# Minibinder mutations against the anthrax toxin regulator PRD domain

The target is the PRD domain of the anthrax toxin expression trans-acting positive regulator from *Bacillus anthracis*.

Target sequence: PFPYINKQNITDLINKMEKILNVQMYTYSKHKLCVLFAITISRLLSGNTIDNVSGLILVNKNDDHYKTVASITSELQNSFGVTLHETEISFLALALLLSLGNSITT

Starting binder: MSKKDKRARFKLFKKLKPIFNEMLDLIEDGDKKGAKKLLKKVDKMKVPKVVREMENFFLQFLRIFADFKFNH

Predicted starting complex, target first:
Amino acid sequence: PFPYINKQNITDLINKMEKILNVQMYTYSKHKLCVLFAITISRLLSGNTIDNVSGLILVNKNDDHYKTVASITSELQNSFGVTLHETEISFLALALLLSLGNSITT
Amino acid sequence: MSKKDKRARFKLFKKLKPIFNEMLDLIEDGDKKGAKKLLKKVDKMKVPKVVREMENFFLQFLRIFADFKFNH
């Protein structure tokens, strides 16, 4: 479905996030997260950005998952020629959170 | 955040995780009809007011992924 997206570059970013969070995802979960990242990259390359999100962001800047995605944002942007705004980081952080199977932090 | 609010948020995330995994499966399988049905299920989900905005954010997230995949 995404033949023009380098899947290995996405896998490398996910491996970095695993190391930062000190977690190891099952292969299935990692695959699903790769798909989500590929979809996001494809949207951004197509100019389909998220400009206006009403309400509270589910994964905010204080969350470790947000911080983790933010830490690899420059590399992601450079690797694929895209720009990630705060809302996109929050969506990817939500995807990361849900892929890890972790409880919601207290 | 109160202890009560943390529990409501936890219960919401427990519901959202299987829905998230189901949507990803539907997208990978190309099951457009199933994806639309799941979006309607999430849209009709009744949640406490304290977590309603969180559920709306999640629904918006799912719609963005499904719309892009199936409309492109």

All structures here are computed models, and the binding outcomes drawn from them are predictions, not measurements.

## 1. p.Glu53Pro

With p.Glu53Pro, predicted binding is unchanged, so the starting design remains the incumbent. Glu53, in binder helix 3, only grazes target Gly55 and Leu56, and proline similarly brushes Ile57. Proline often strains a helix, but no net cost shows at this peripheral position.

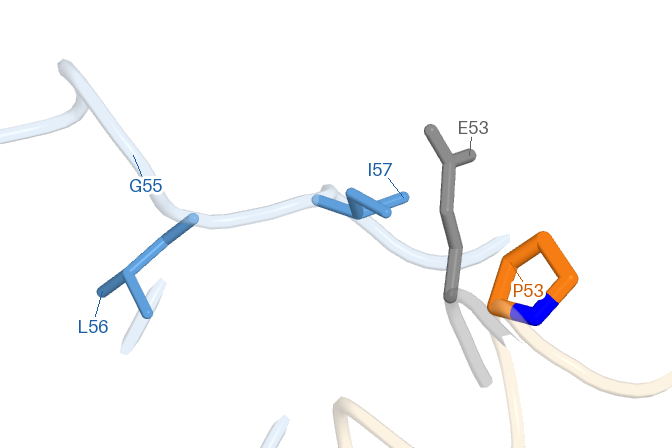
The p.Glu53Pro site, with the old side chain in gray, the new one in orange, and target Gly55, Leu56 and Ile57 in blue. Throughout, dashed lines are the polar contacts of just the one model drawn; the text follows the consensus of the predictions, so the two can differ.

## 2. p.Phe65Trp

The mutation p.Phe65Trp is predicted to be neutral and is not kept. Either ring at this helix 3 position rests against target Leu36 and Ile39, suggesting that phenylalanine already covers this hydrophobic patch adequately.

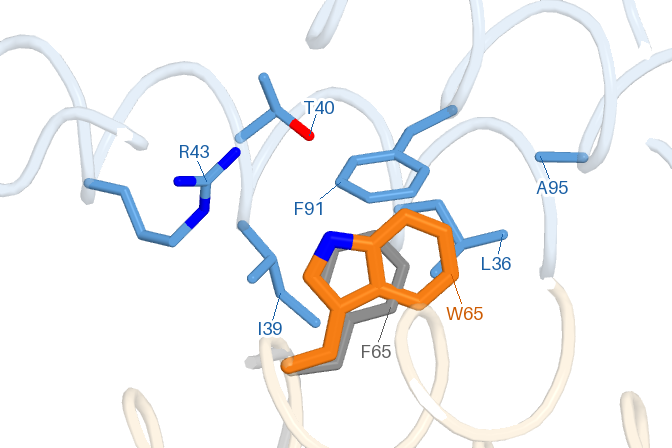
The p.Phe65Trp site with target Leu36, Ile39 and Phe91.

## 3. p.Phe20Tyr

The p.Phe20Tyr variant is a better predicted binder and becomes the incumbent. Phe20, in binder helix 1, lies against target Leu36, Ala95 and Leu98. Tyrosine keeps the Ala95 and Leu98 contacts and adds a hydrogen bond to target Ser99. A ring tipped with a hydroxyl plausibly suits this spot, where a nonpolar surface meets a polar rim.

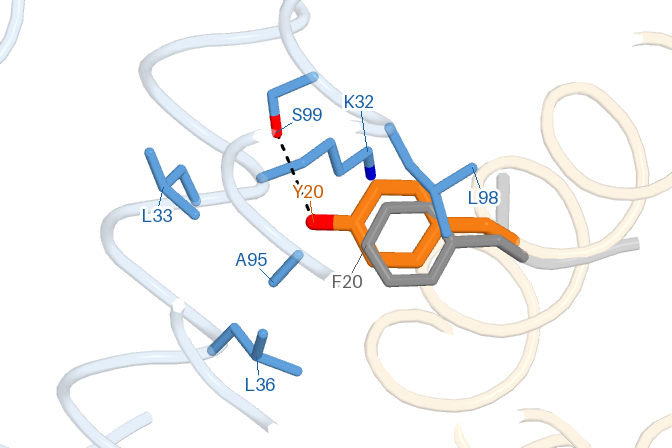
The p.Phe20Tyr site with target Leu36, Ala95, Leu98 and Ser99.

## 4. p.Phe61Leu

Introducing p.Phe61Leu is expected to reduce affinity, so the incumbent stands. Phe61, in binder helix 3, spans target Leu36, Phe91, Leu94 and Ala95, whereas leucine reaches only Phe91 and Leu94. Its short, branched side chain may fit this space less well.

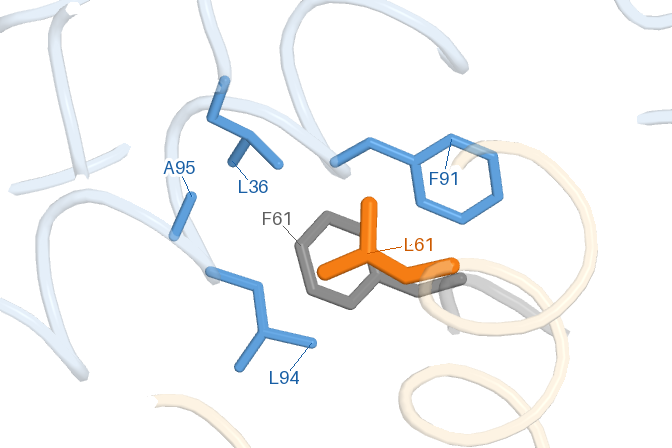
The p.Phe61Leu site with target Leu36, Phe91, Leu94 and Ala95.

## 5. p.Lys17Tyr

The mutation p.Lys17Tyr is predicted to be strongly deleterious and is dropped. Lys17, in binder helix 1, sits against Gly101 in a target loop. With tyrosine, the binder cannot be placed reliably, so there are no new contacts to interpret. A rigid ring may be hard to accommodate where a flexible lysine fits.

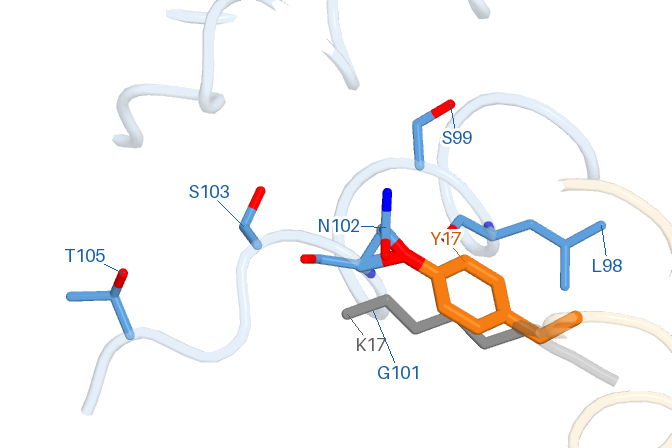
The p.Lys17Tyr site with target Leu98, Gly101 and Asn102.

## 6. p.Glu53Leu

After p.Glu53Leu, predicted binding is about the same, and the incumbent stays. The glutamate skims target Leu58, while leucine forms a backbone-to-backbone hydrogen bond with target Leu56. Binder Lys17 gains hydrogen bonds to the target backbone as binder Tyr20 loses its bond to Ser99, so gains and losses may cancel.

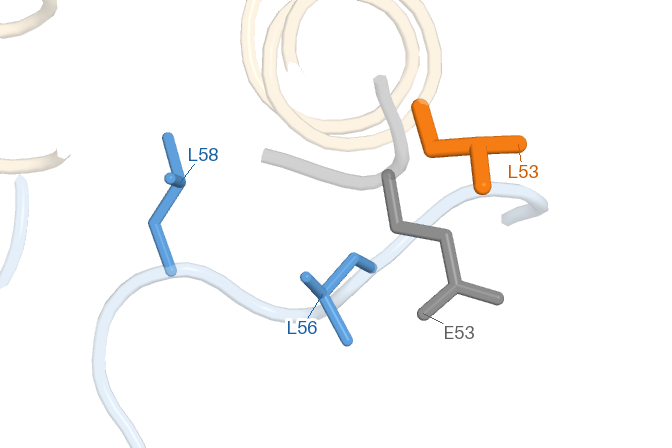
The p.Glu53Leu site with target Leu56 and Leu58.

## 7. p.Phe58Ile

The p.Phe58Ile variant is a much poorer predicted binder and is set aside. Phe58, in binder helix 3, presses against target Leu94 and Leu98, but isoleucine scarcely reaches Leu94. Binder Tyr20 and Phe65 also lose contacts. Hydrophobicity alone seems insufficient here without the reach of the ring.

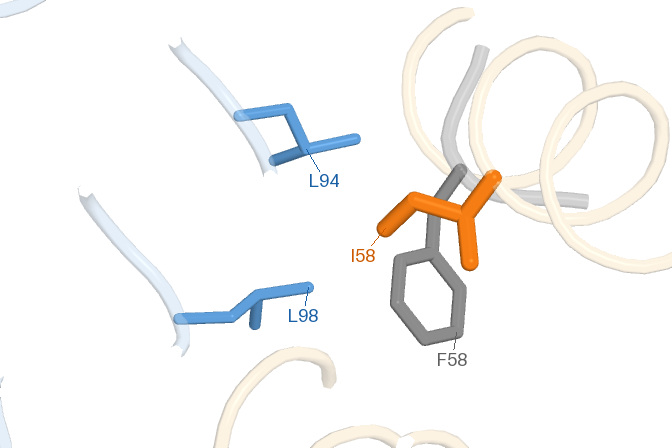
The p.Phe58Ile site with target Leu94 and Leu98.

## 8. p.Phe61Met

With p.Phe61Met, predicted binding is improved, and Met61 joins Tyr20 in the incumbent. Methionine retains the contacts with target Phe91 and Leu94 and gives up Leu36 and Ala95, while binder Phe68 picks up target Ser46.

Leucine at position 61 keeps the same partners yet fares worse than phenylalanine, so those contacts do not explain the difference. Methionine's flexible, unbranched chain may let the helix settle more comfortably.

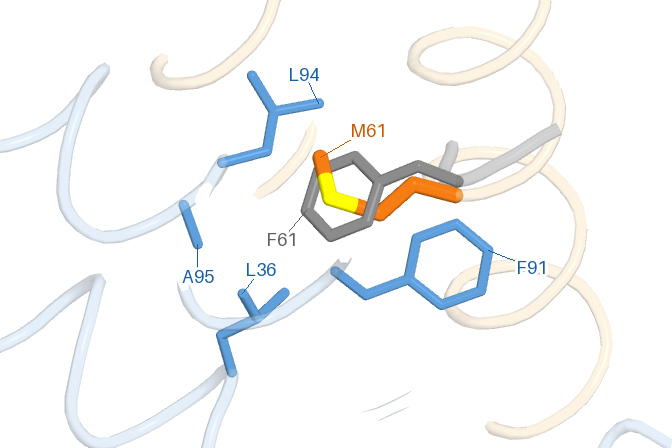
The p.Phe61Met site with target Leu36, Phe91, Leu94 and Ala95.

## 9. p.Phe57Tyr

The mutation p.Phe57Tyr is expected to reduce affinity sharply and is not carried forward. Phe57, in binder helix 3, nestles against target Ser90, Phe91 and Leu94. Tyrosine instead hydrogen-bonds to target Arg43 and Glu88 and touches Ile50, Leu56 and Phe91.

The whole binder moves, and its Phe58 loses target Leu94 and Leu98 while its Met61 loses Phe91. Satisfying the hydroxyl appears to cost more in hydrophobic packing than the new bonds return.

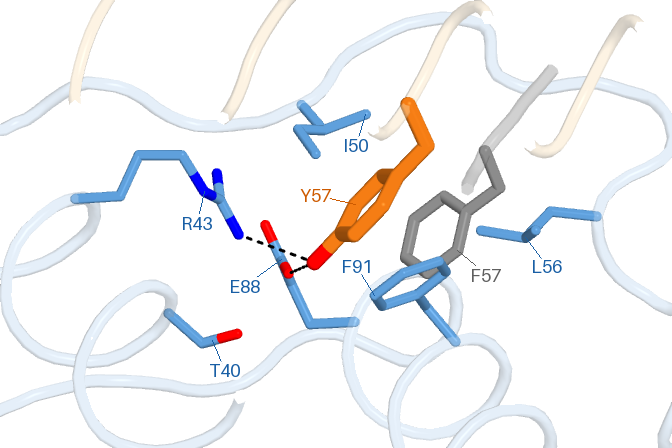
The p.Phe57Tyr site with target Arg43, Glu88 and Phe91, the old binder superimposed on the new pose.

## 10. p.Leu24Met

The p.Leu24Met variant is a far poorer predicted binder, so leucine stays. Leu24, in binder helix 1, contacts target Lys32, and methionine extends to Val35 and Leu36 as well. However, binder Asn21 and Asp25 lose interactions with target Tyr28, and binder Tyr20 loses its bond to Ser99. The longer side chain may gain its contacts by displacing its neighbors.

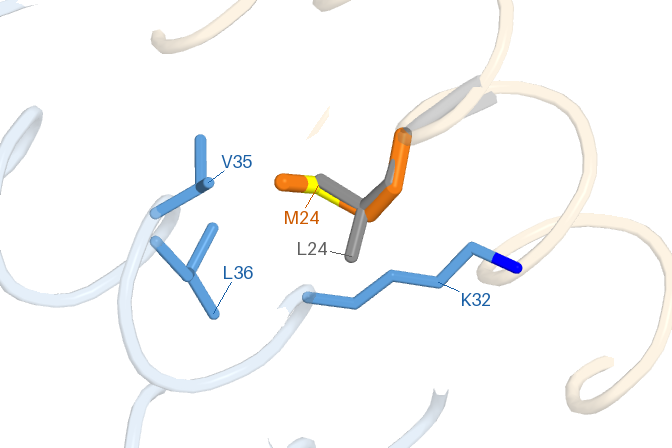
The p.Leu24Met site with target Lys32, Val35 and Leu36.

## 11. p.Tyr20Glu

With p.Tyr20Glu, predicted binding is greatly reduced, and the incumbent holds. Binder Tyr20 covers target Leu36, Ala95 and Leu98 and hydrogen-bonds to Ser99, whereas the glutamate variant yields no trustworthy binding arrangement. Removing the ring and putting a charge against a nonpolar patch is a likely cause.

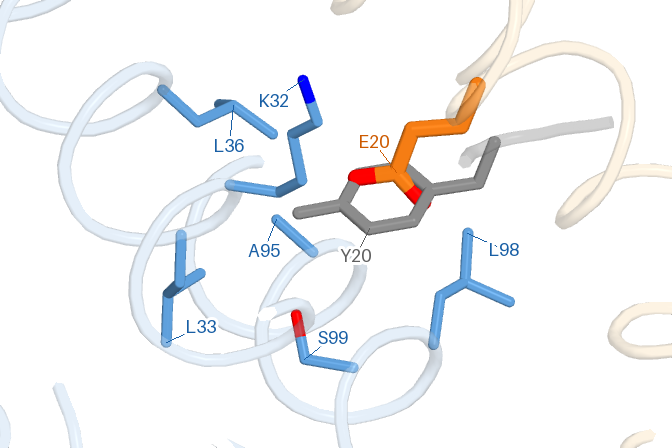
The p.Tyr20Glu site with target Leu36, Ala95, Leu98 and Ser99.

## 12. p.Asn21Glu

The mutation p.Asn21Glu is predicted to be deleterious and is left out. Both side chains at this helix 1 position lean on target Tyr28, so the local contact offers no explanation. Elsewhere, binder Phe13 and Leu16 gain packing, but binder Tyr20, Phe58 and Met61 lose their respective contacts with target Ser99, Leu98 and Leu94, possibly a poor exchange.

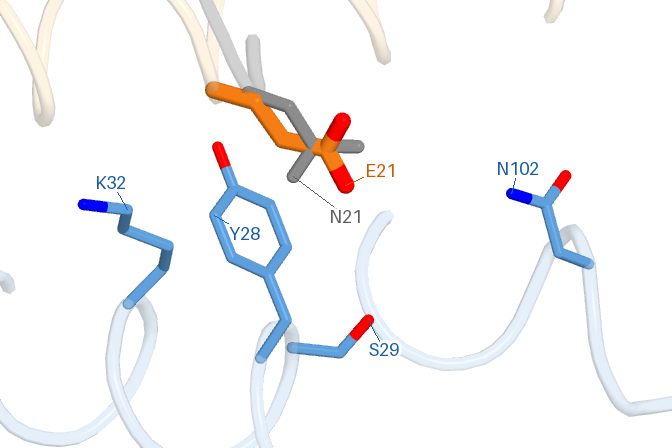
The p.Asn21Glu site with target Tyr28, Ser29, Lys32 and Asn102.

## 13. p.Phe57Leu

Making p.Phe57Leu gives a poorer predicted binder, and phenylalanine is retained. Leucine still meets target Phe91 and Leu94 but trades Ser90 for Leu56. Farther away, binder Glu28 loses packing against target His31 and Val35, and binder Phe68 loses Ser46. The ring may help seat the binder as a whole.

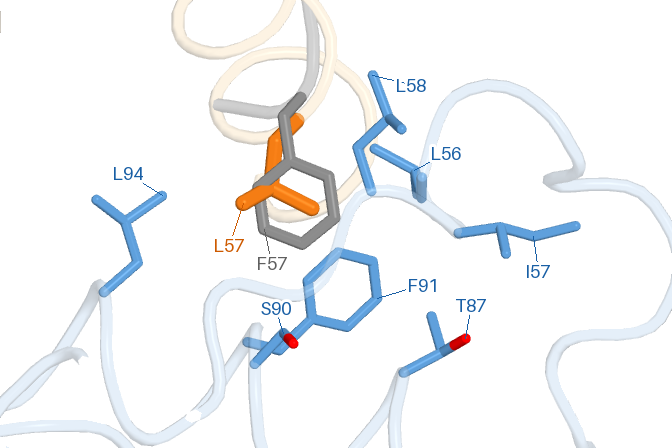
The p.Phe57Leu site with target Leu56, Ser90, Phe91 and Leu94.

## 14. p.Phe10Arg

The mutation p.Phe10Arg is expected to enhance affinity slightly, and it enters the incumbent beside Tyr20 and Met61. Neither side chain at this helix 1 position touches the target consistently, so contacts do not account for the gain. Arginine may simply suit an exposed site better than phenylalanine.

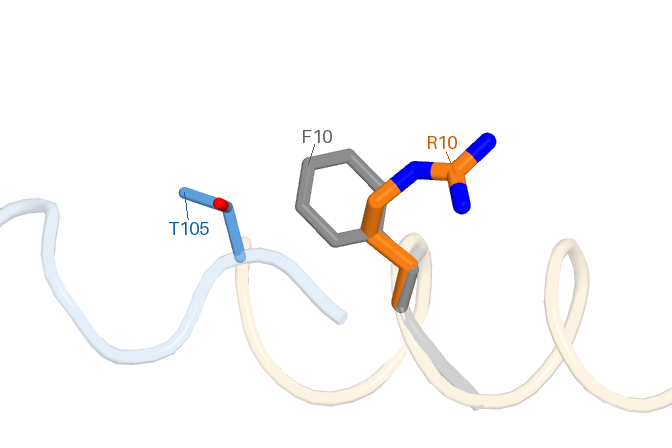
The p.Phe10Arg site with target Thr105.

## 15. p.Asn21Glu

Repeated on the incumbent that carries Arg10, p.Asn21Glu is predicted to be strongly deleterious and is again discarded. Contact with target Tyr28 persists, and binder Arg9 gains a salt bridge to target Asp63. Yet binder Phe57 and Met61 both lose target Leu94, and binder Lys17 loses Leu98. In both backgrounds, binder Phe13 moves onto those leucines as helix 3 loses contacts, which hints at an unfavorable rearrangement.

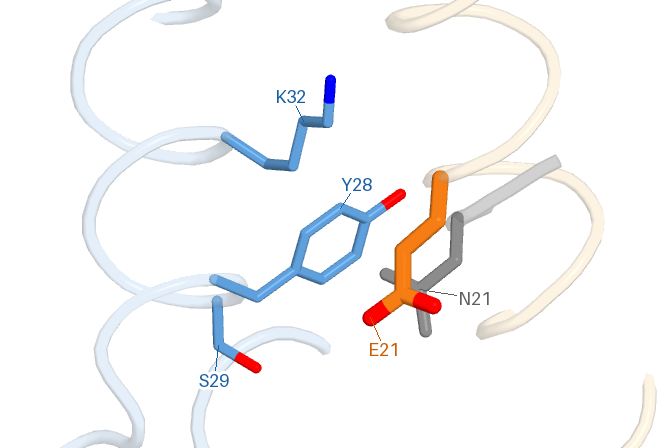
The p.Asn21Glu site with target Tyr28, Ser29 and Lys32.

## 16. p.Glu53Pro

On the current incumbent, p.Glu53Pro leaves predicted binding unchanged and is not adopted. Proline sits more snugly than glutamate against target Leu56 and Leu58, but binder Lys17 and Tyr20 lose contact with target Leu98 and Leu36, respectively. Closer packing along this loop brings no evident net benefit.

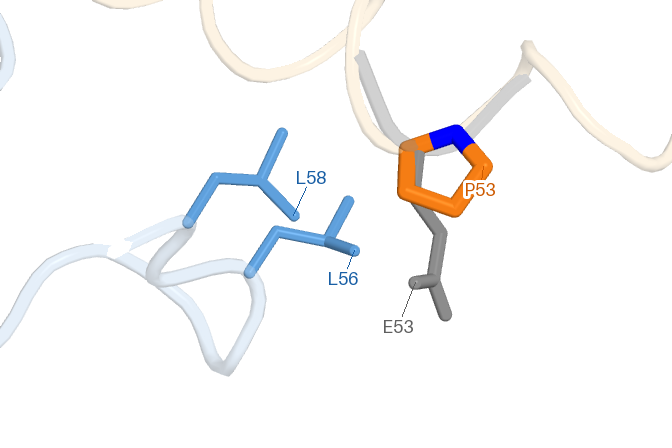
The p.Glu53Pro site with target Leu56 and Leu58.

## What the predictions favor

The best design is variant 14, which combines p.Phe10Arg, p.Phe20Tyr and p.Phe61Met. It is a far better predicted binder than the start, and its interface is modeled with confidence.

Final binder: MSKKDKRARRKLFKKLKPIYNEMLDLIEDGDKKGAKKLLKKVDKMKVPKVVREMENFFLQMLRIFADFKFNH

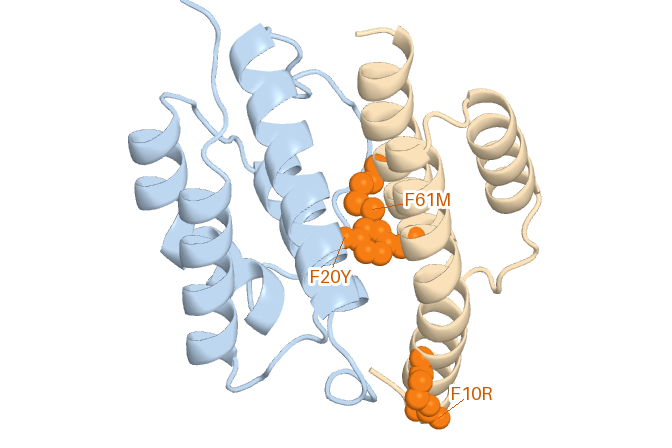
The final complex, with the target in pale blue, the binder in pale orange, and binder Arg10, Tyr20 and Met61 as orange spheres.

The predictions favor a hydrophobic face on binder helix 3, fitted to target Phe91, Leu94 and Leu98. Among the side chains tried, that means phenylalanine at binder positions 57 and 58 and methionine at 61. Binder Ile64, Phe65 and Phe68 extend this face toward target Ile39, Arg43 and Ser46, and tryptophan is tolerated at 65.

On binder helix 1, position 20 favors an aromatic ring, preferably tyrosine. Its hydrogen bond to target Ser99 is absent from the final model, so that bond may not be the whole reason. Binder Lys17, Asn21 and Leu24 each outperform the replacement tried. Binder Asp25 and Glu28, never varied, supply polar links to target Tyr28, Lys32 and His31. At the binder's periphery, position 53 is tolerant and position 10 slightly prefers arginine.

The models argue against leucine at binder positions 57 and 61, isoleucine at 58, tyrosine at 17 and 57, methionine at 24, and glutamate at 20 and 21. Several of these create new contacts, but the predictions favor keeping both helices seated over adding interactions that disturb them.